Researcher: An aspartate on one of the target's helices, next to a leucine-rich patch, draws in both CDR1 and CDR2 of this nanobody. The target is a bacterial Roadblock/LAMTOR2 domain-containing protein.

Target sequence: MADINDICSEIVRNVDGALGCAVVDLNSGLLLGVSHNVPYFTQSYLDAVAAAAVDMFRGRTVTAVEDMISNMRGSPKKHMIKEVQMTTDNTMHFMIVLPDKPNSLVVLVTSKKVNLGMGWSSLRMALPKLNPLCP

Starting nanobody: QVQLVESGGGSVQAGGSLRLSCAASGVTGDIYSMGWFRQAPGKQREFVAAIRTARGGTYYADSVKGRFTITRDNAKNTMYLQMDSLKPEDTAVYYCNAAIFEDPHHLRAYWGQGTQVTVSS

How do they meet?

Modeller: All structures and outcomes here are computed, with no affinity measured. Numbering runs sequentially along each chain, without an antibody scheme. The aspartate is target D47, which forms a salt bridge with binder R52 and touches binder Y32. Binder F37 covers target L30 and L32, while CDR3 runs along target V34 and H36 and reaches the acidic D3 and D6.

Researcher: The first trial is R55W, in CDR2. What happens?

Modeller: It ties with the starting design in silico, so that remains the parent sequence. Arginine and tryptophan both rest against target D47, suggesting that a positive charge matters little at this position.

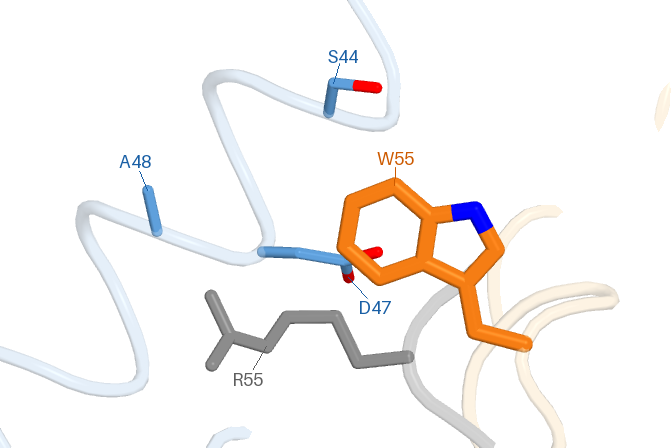
R55W near target S44, D47 and A48, with the old side chain gray, the new one orange and target residues blue. Dashes in these pictures mark polar contacts in a single prediction; the discussion ignores those that don't recur across predictions.

Researcher: And R108K, in CDR3?

Modeller: There is no real change, and it is not kept. Lysine still touches target N5 but loses arginine's salt bridges to D3 and D6. New contacts elsewhere, including a hydrogen bond from binder Y32 to the target L46 backbone, may compensate.

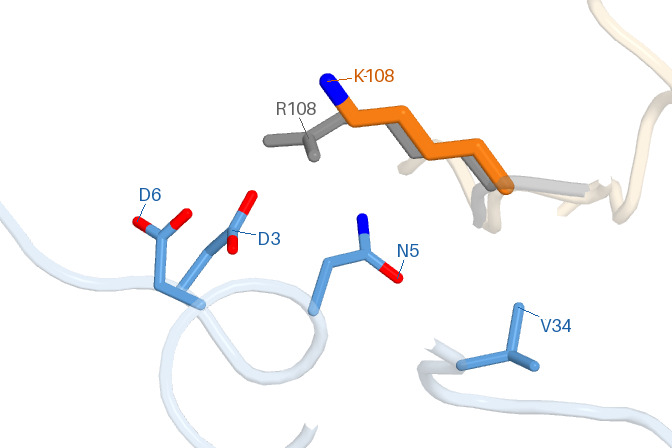
R108K beside target D3, N5, D6 and V34.

Researcher: What about A54R in CDR2, with N97W and A109W in CDR3?

Modeller: That underperforms badly in silico and is dropped. Binder A54 lay against target Q43 and D47, whereas arginine only grazes Q43. W97 makes little contact. W109 bonds to the backbone of target L31 and L32 but loses the bond to N5. The pose shifts, and binder F37 leaves target D25, L30 and L32. Crowding is plausible, though no single mutation can be blamed.

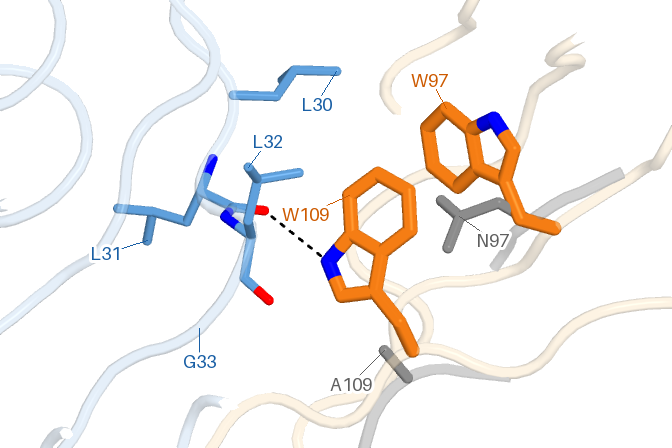
A109W and N97W near target L30 to G33, with the old binder laid onto the new pose.

Researcher: How do Y32H, Y59Q, A99Y and A109F fare together?

Modeller: They underperform by a wide margin in silico and are discarded. The prediction finds no reliable placement for the binder, so new contacts cannot explain the result. Previously, binder Y32 spanned target L31, Q43, L46 and D47, Y59 touched S28, A99 skimmed L31, and A109 bonded to N5.

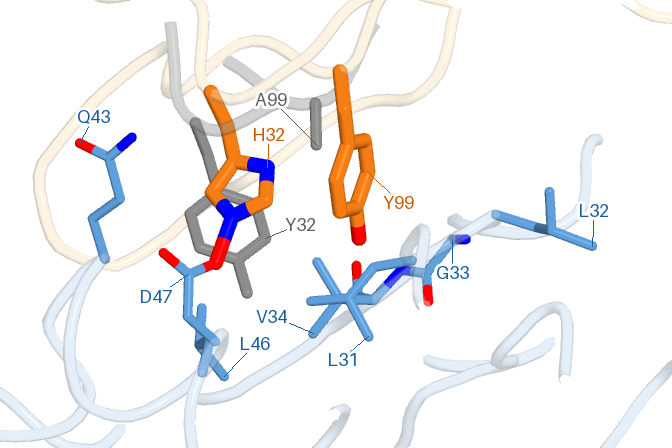
Y32H and A99Y with target L31 to V34, Q43, L46 and D47.

Researcher: And S33T in CDR1, with F101S and A109I?

Modeller: In silico, this greatly underperforms the parent sequence, which stays. Binder T33 meets target L30 more fully than serine did, and I109 extends over L31 to V34. However, S101 gives up phenylalanine's contact with target Q43, and binder Y59 leaves S28. Losing the aromatic ring may be costly, but the trial does not isolate it.

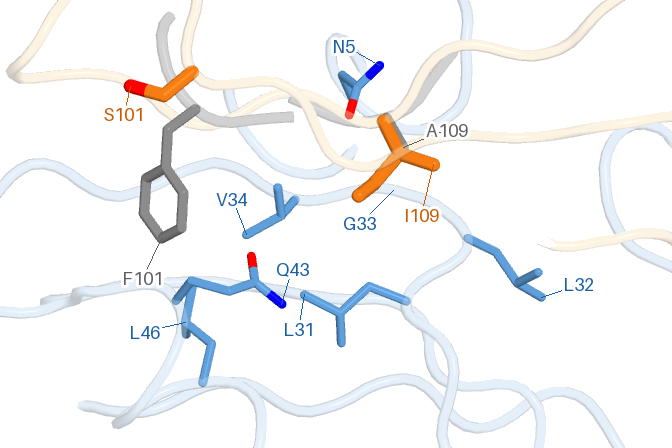
A109I and F101S among target N5, L31 to V34, Q43 and L46.

Researcher: What does Y32L do alone?

Modeller: It outperforms in silico and becomes the parent sequence. Leucine keeps tyrosine's contacts with target L31, Q43 and D47, losing L46 and the hydrogen bond to the D47 backbone. The backbone of binder I31 now bonds to Q43, so the smaller side chain may let CDR1 settle against the helix.

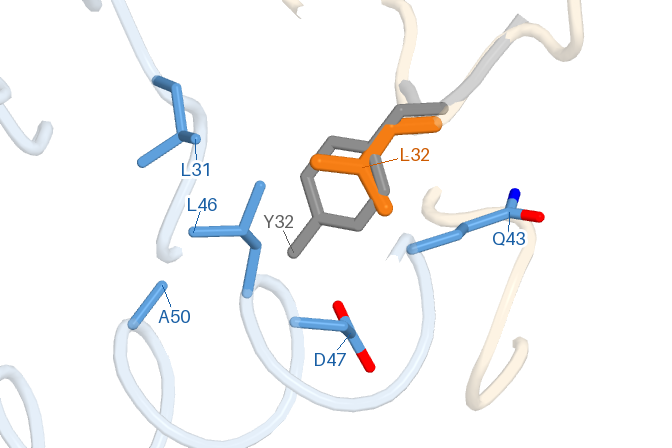
Y32L beside target L31, Q43, L46, D47 and A50.

Researcher: Next, F101W?

Modeller: It comes out level and is not adopted. Phenylalanine touches target T42 and Q43. The larger tryptophan also reaches H36 and L46 and hydrogen bonds to Q43, yet those additions bring no predicted advantage.

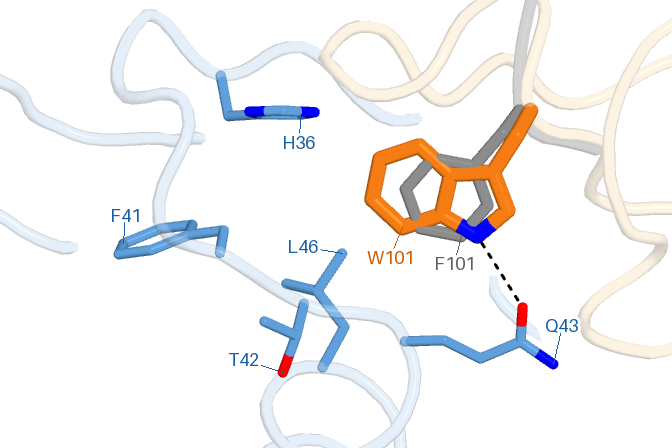
F101W near target H36, F41, T42, Q43 and L46.

Researcher: What of binder L32N, Y59T and N97T?

Modeller: Another tie, leaving the parent sequence in place. Binder N32 loses leucine's contact with target L31 but hydrogen bonds to D47, perhaps an even exchange of nonpolar for polar contact. T59 still touches target S28, and position 97 remains marginal.

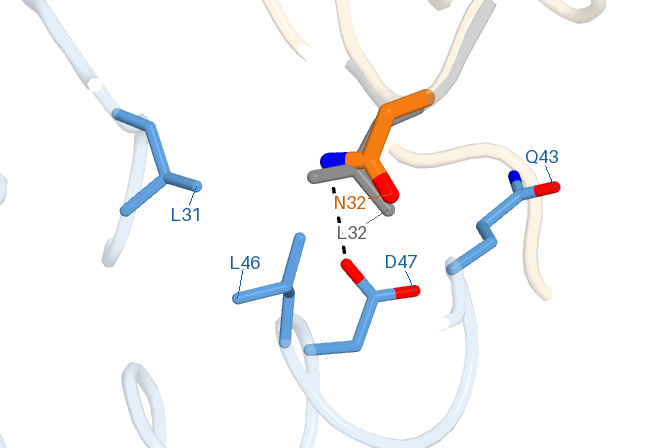
Binder L32N beside target L31, Q43, L46 and D47.

Researcher: And F101W combined with H106N and A109L?

Modeller: This set outperforms in silico, and all three enter the parent sequence. The pose shifts, and W101 lies against target V34, Q43 and L46. N106 hydrogen bonds to target N5, where histidine only brushed H36. L109 keeps the contact with target L32 but loses alanine's backbone bond to N5. Binder S33, R52 and Y59 gain contact with target L30, while binder I31 and L32 let go of Q43. Since F101W alone was neutral, the gain seems to need at least one of its companions.

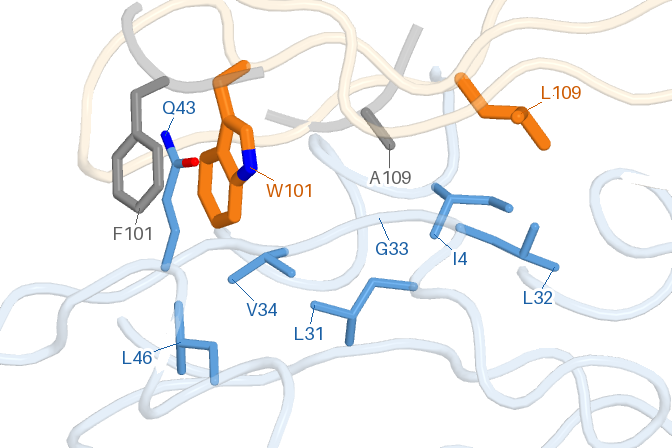
F101W and A109L among target I4, L31 to V34, Q43 and L46.

Researcher: How about R52Y, Y59P, L107V and L109N?

Modeller: The combination underperforms heavily in silico and is set aside. No dependable complex is predicted. It removes binder R52's salt bridge to target D47, Y59's ring over S28 and L30, and the leucines covering L31 to V34. Each loss could matter, as could proline's constraint on the backbone, but they cannot be separated.

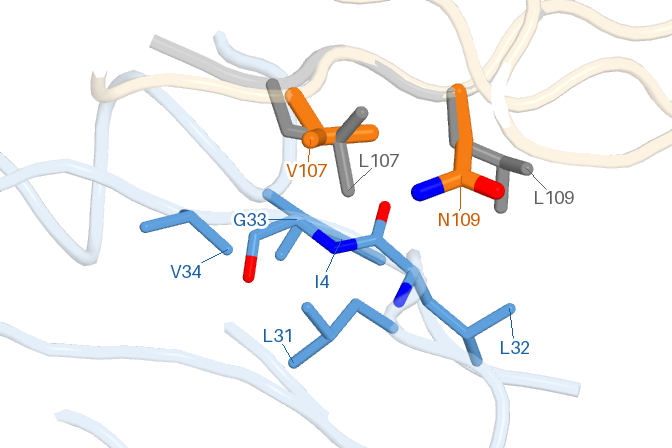
L107V and L109N near target I4 and L31 to V34, with the variant laid onto the earlier design's pose.

Researcher: What comes of binder D30E, L32Y, G57T and H105Y?

Modeller: Together they outperform in silico, giving a new parent sequence. The longer E30 hydrogen bonds to target Q43, which aspartate hardly reached, and binder R52 also bonds to Q43. Leucine at binder position 32 touched only target L31. The restored tyrosine adds L30 and bonds to D47 and the L31 backbone, so the preferred residue may depend on the pose. Y105 keeps the backbone pairing with target H36, trading histidine's other hydrogen bonds for contact with N37 and P39. T57 has no lasting contact. The credit belongs to the set.

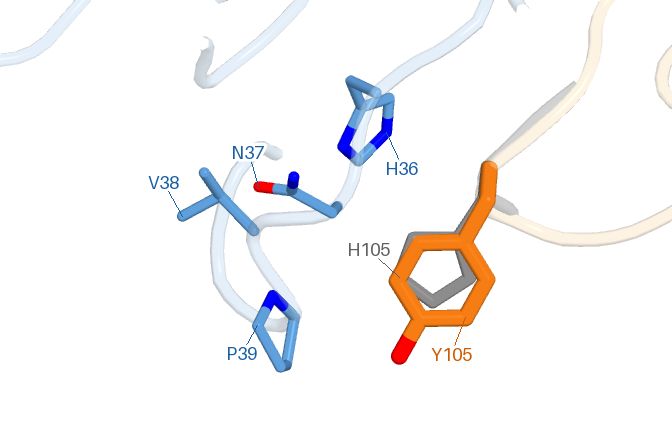
H105Y beside target H36, N37, V38 and P39.

Researcher: Then R55S, E102T, Y105H and N106H?

Modeller: They match the parent sequence in silico and are not carried forward. Binder positions 55 and 102 stay off the target before and after. H105 regains its extra bonds to target H36 but leaves N37 and P39. H106 swaps the hydrogen bond to N5 for contact with N5 and S35.

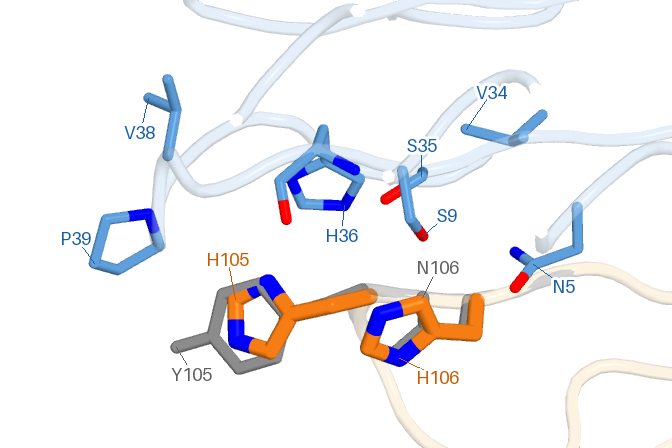
Y105H and N106H near target N5, S9, V34 to H36, V38 and P39.

Researcher: Suppose E30D accompanies R55S, E102T and N106H?

Modeller: The result is essentially unchanged, as is the parent sequence. Binder E30 and R52 both lose their hydrogen bonds to target Q43, so those bonds appear dispensable here. H106 again lies against target N5 and S35, and the other two positions remain uninvolved.

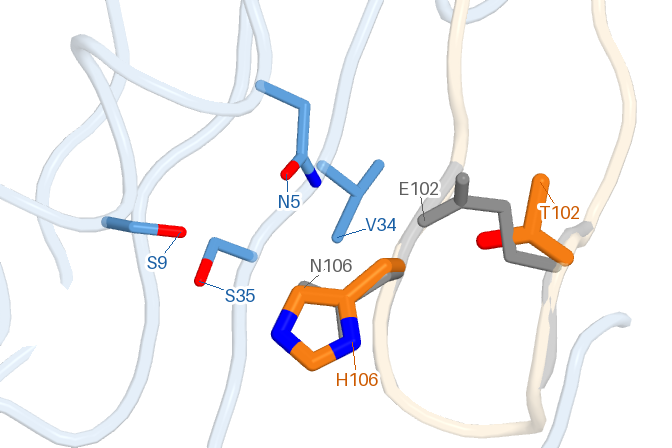
N106H and E102T with target N5, S9, V34 and S35.

Researcher: And T53V with E102T and N106H?

Modeller: It neither outperforms nor underperforms in silico, and is not kept. Binder positions 53 and 102 make no persistent contact with either residue. Histidine's contact with target N5 and S35 seems an adequate substitute for asparagine's hydrogen bond.

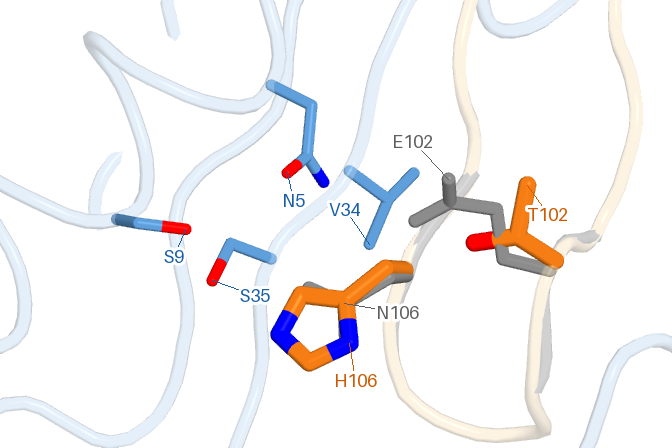
N106H and E102T near target N5, S9, V34 and S35.

Researcher: What about Y105H by itself?

Modeller: It draws level, so tyrosine stays. Histidine bonds more extensively to target H36, while tyrosine spreads onto N37 and P39. Both keep the backbone pairing with H36, which may matter more than the choice of ring.

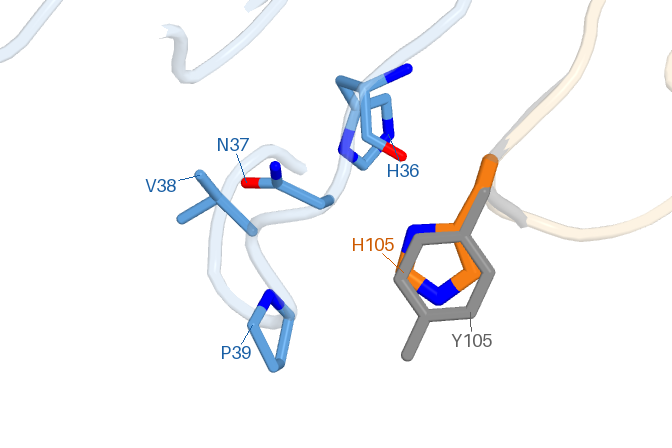
Y105H beside target H36, N37, V38 and P39.

Researcher: Which design is best overall?

Modeller: The one from trial 11, which far outperforms the start in silico and has a confidently predicted interface. It carries D30E, G57T, F101W, H105Y, H106N and A109L, with binder position 32 back at tyrosine.

Final sequence: QVQLVESGGGSVQAGGSLRLSCAASGVTGEIYSMGWFRQAPGKQREFVAAIRTARGTTYYADSVKGRFTITRDNAKNTMYLQMDSLKPEDTAVYYCNAAIWEDPYNLRLYWGQGTQVTVSS

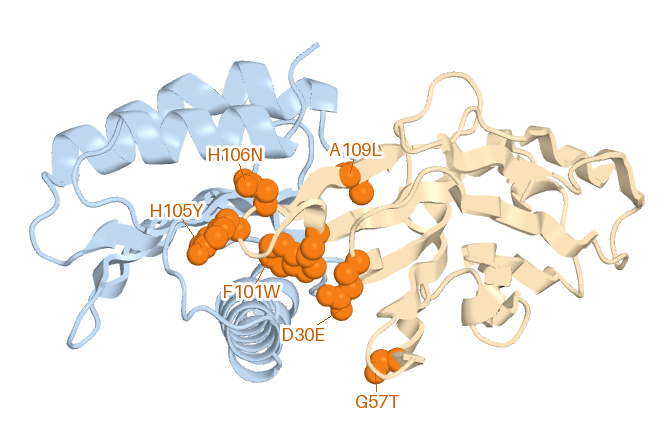
The whole final complex, with the target pale blue, the binder pale orange and side chains that differ from the start as orange spheres.

Researcher: So what does this target want from a binder?

Modeller: The predictions favor nonpolar cover over target L30 to V34 and L46, with polar partners around it. In the best design, that cover comes from binder Y32, Y59, W101, L107 and L109, while R52 pairs with target D47. CDR3 backbone at positions 107 and 105 bonds to target V34 and H36. Framework F47 meets target N27 and S28, and F37 and W111 meet P135.

Binder position 32 can take leucine or tyrosine depending on context, and asparagine is tolerated. Position 101 does well with an aromatic, 105 with tyrosine or histidine, 106 with asparagine or histidine, and 108 with arginine or, in the starting design, lysine. Positions 53, 55 and 102 look permissive.

The predictions discourage shrinking position 101 to serine, or replacing R52 and the CDR3 leucines together. At 109, leucine features in a gain, whereas tryptophan, phenylalanine, isoleucine and asparagine appear only in large losses. All of those involve several mutations at once, so they are cautions about combinations.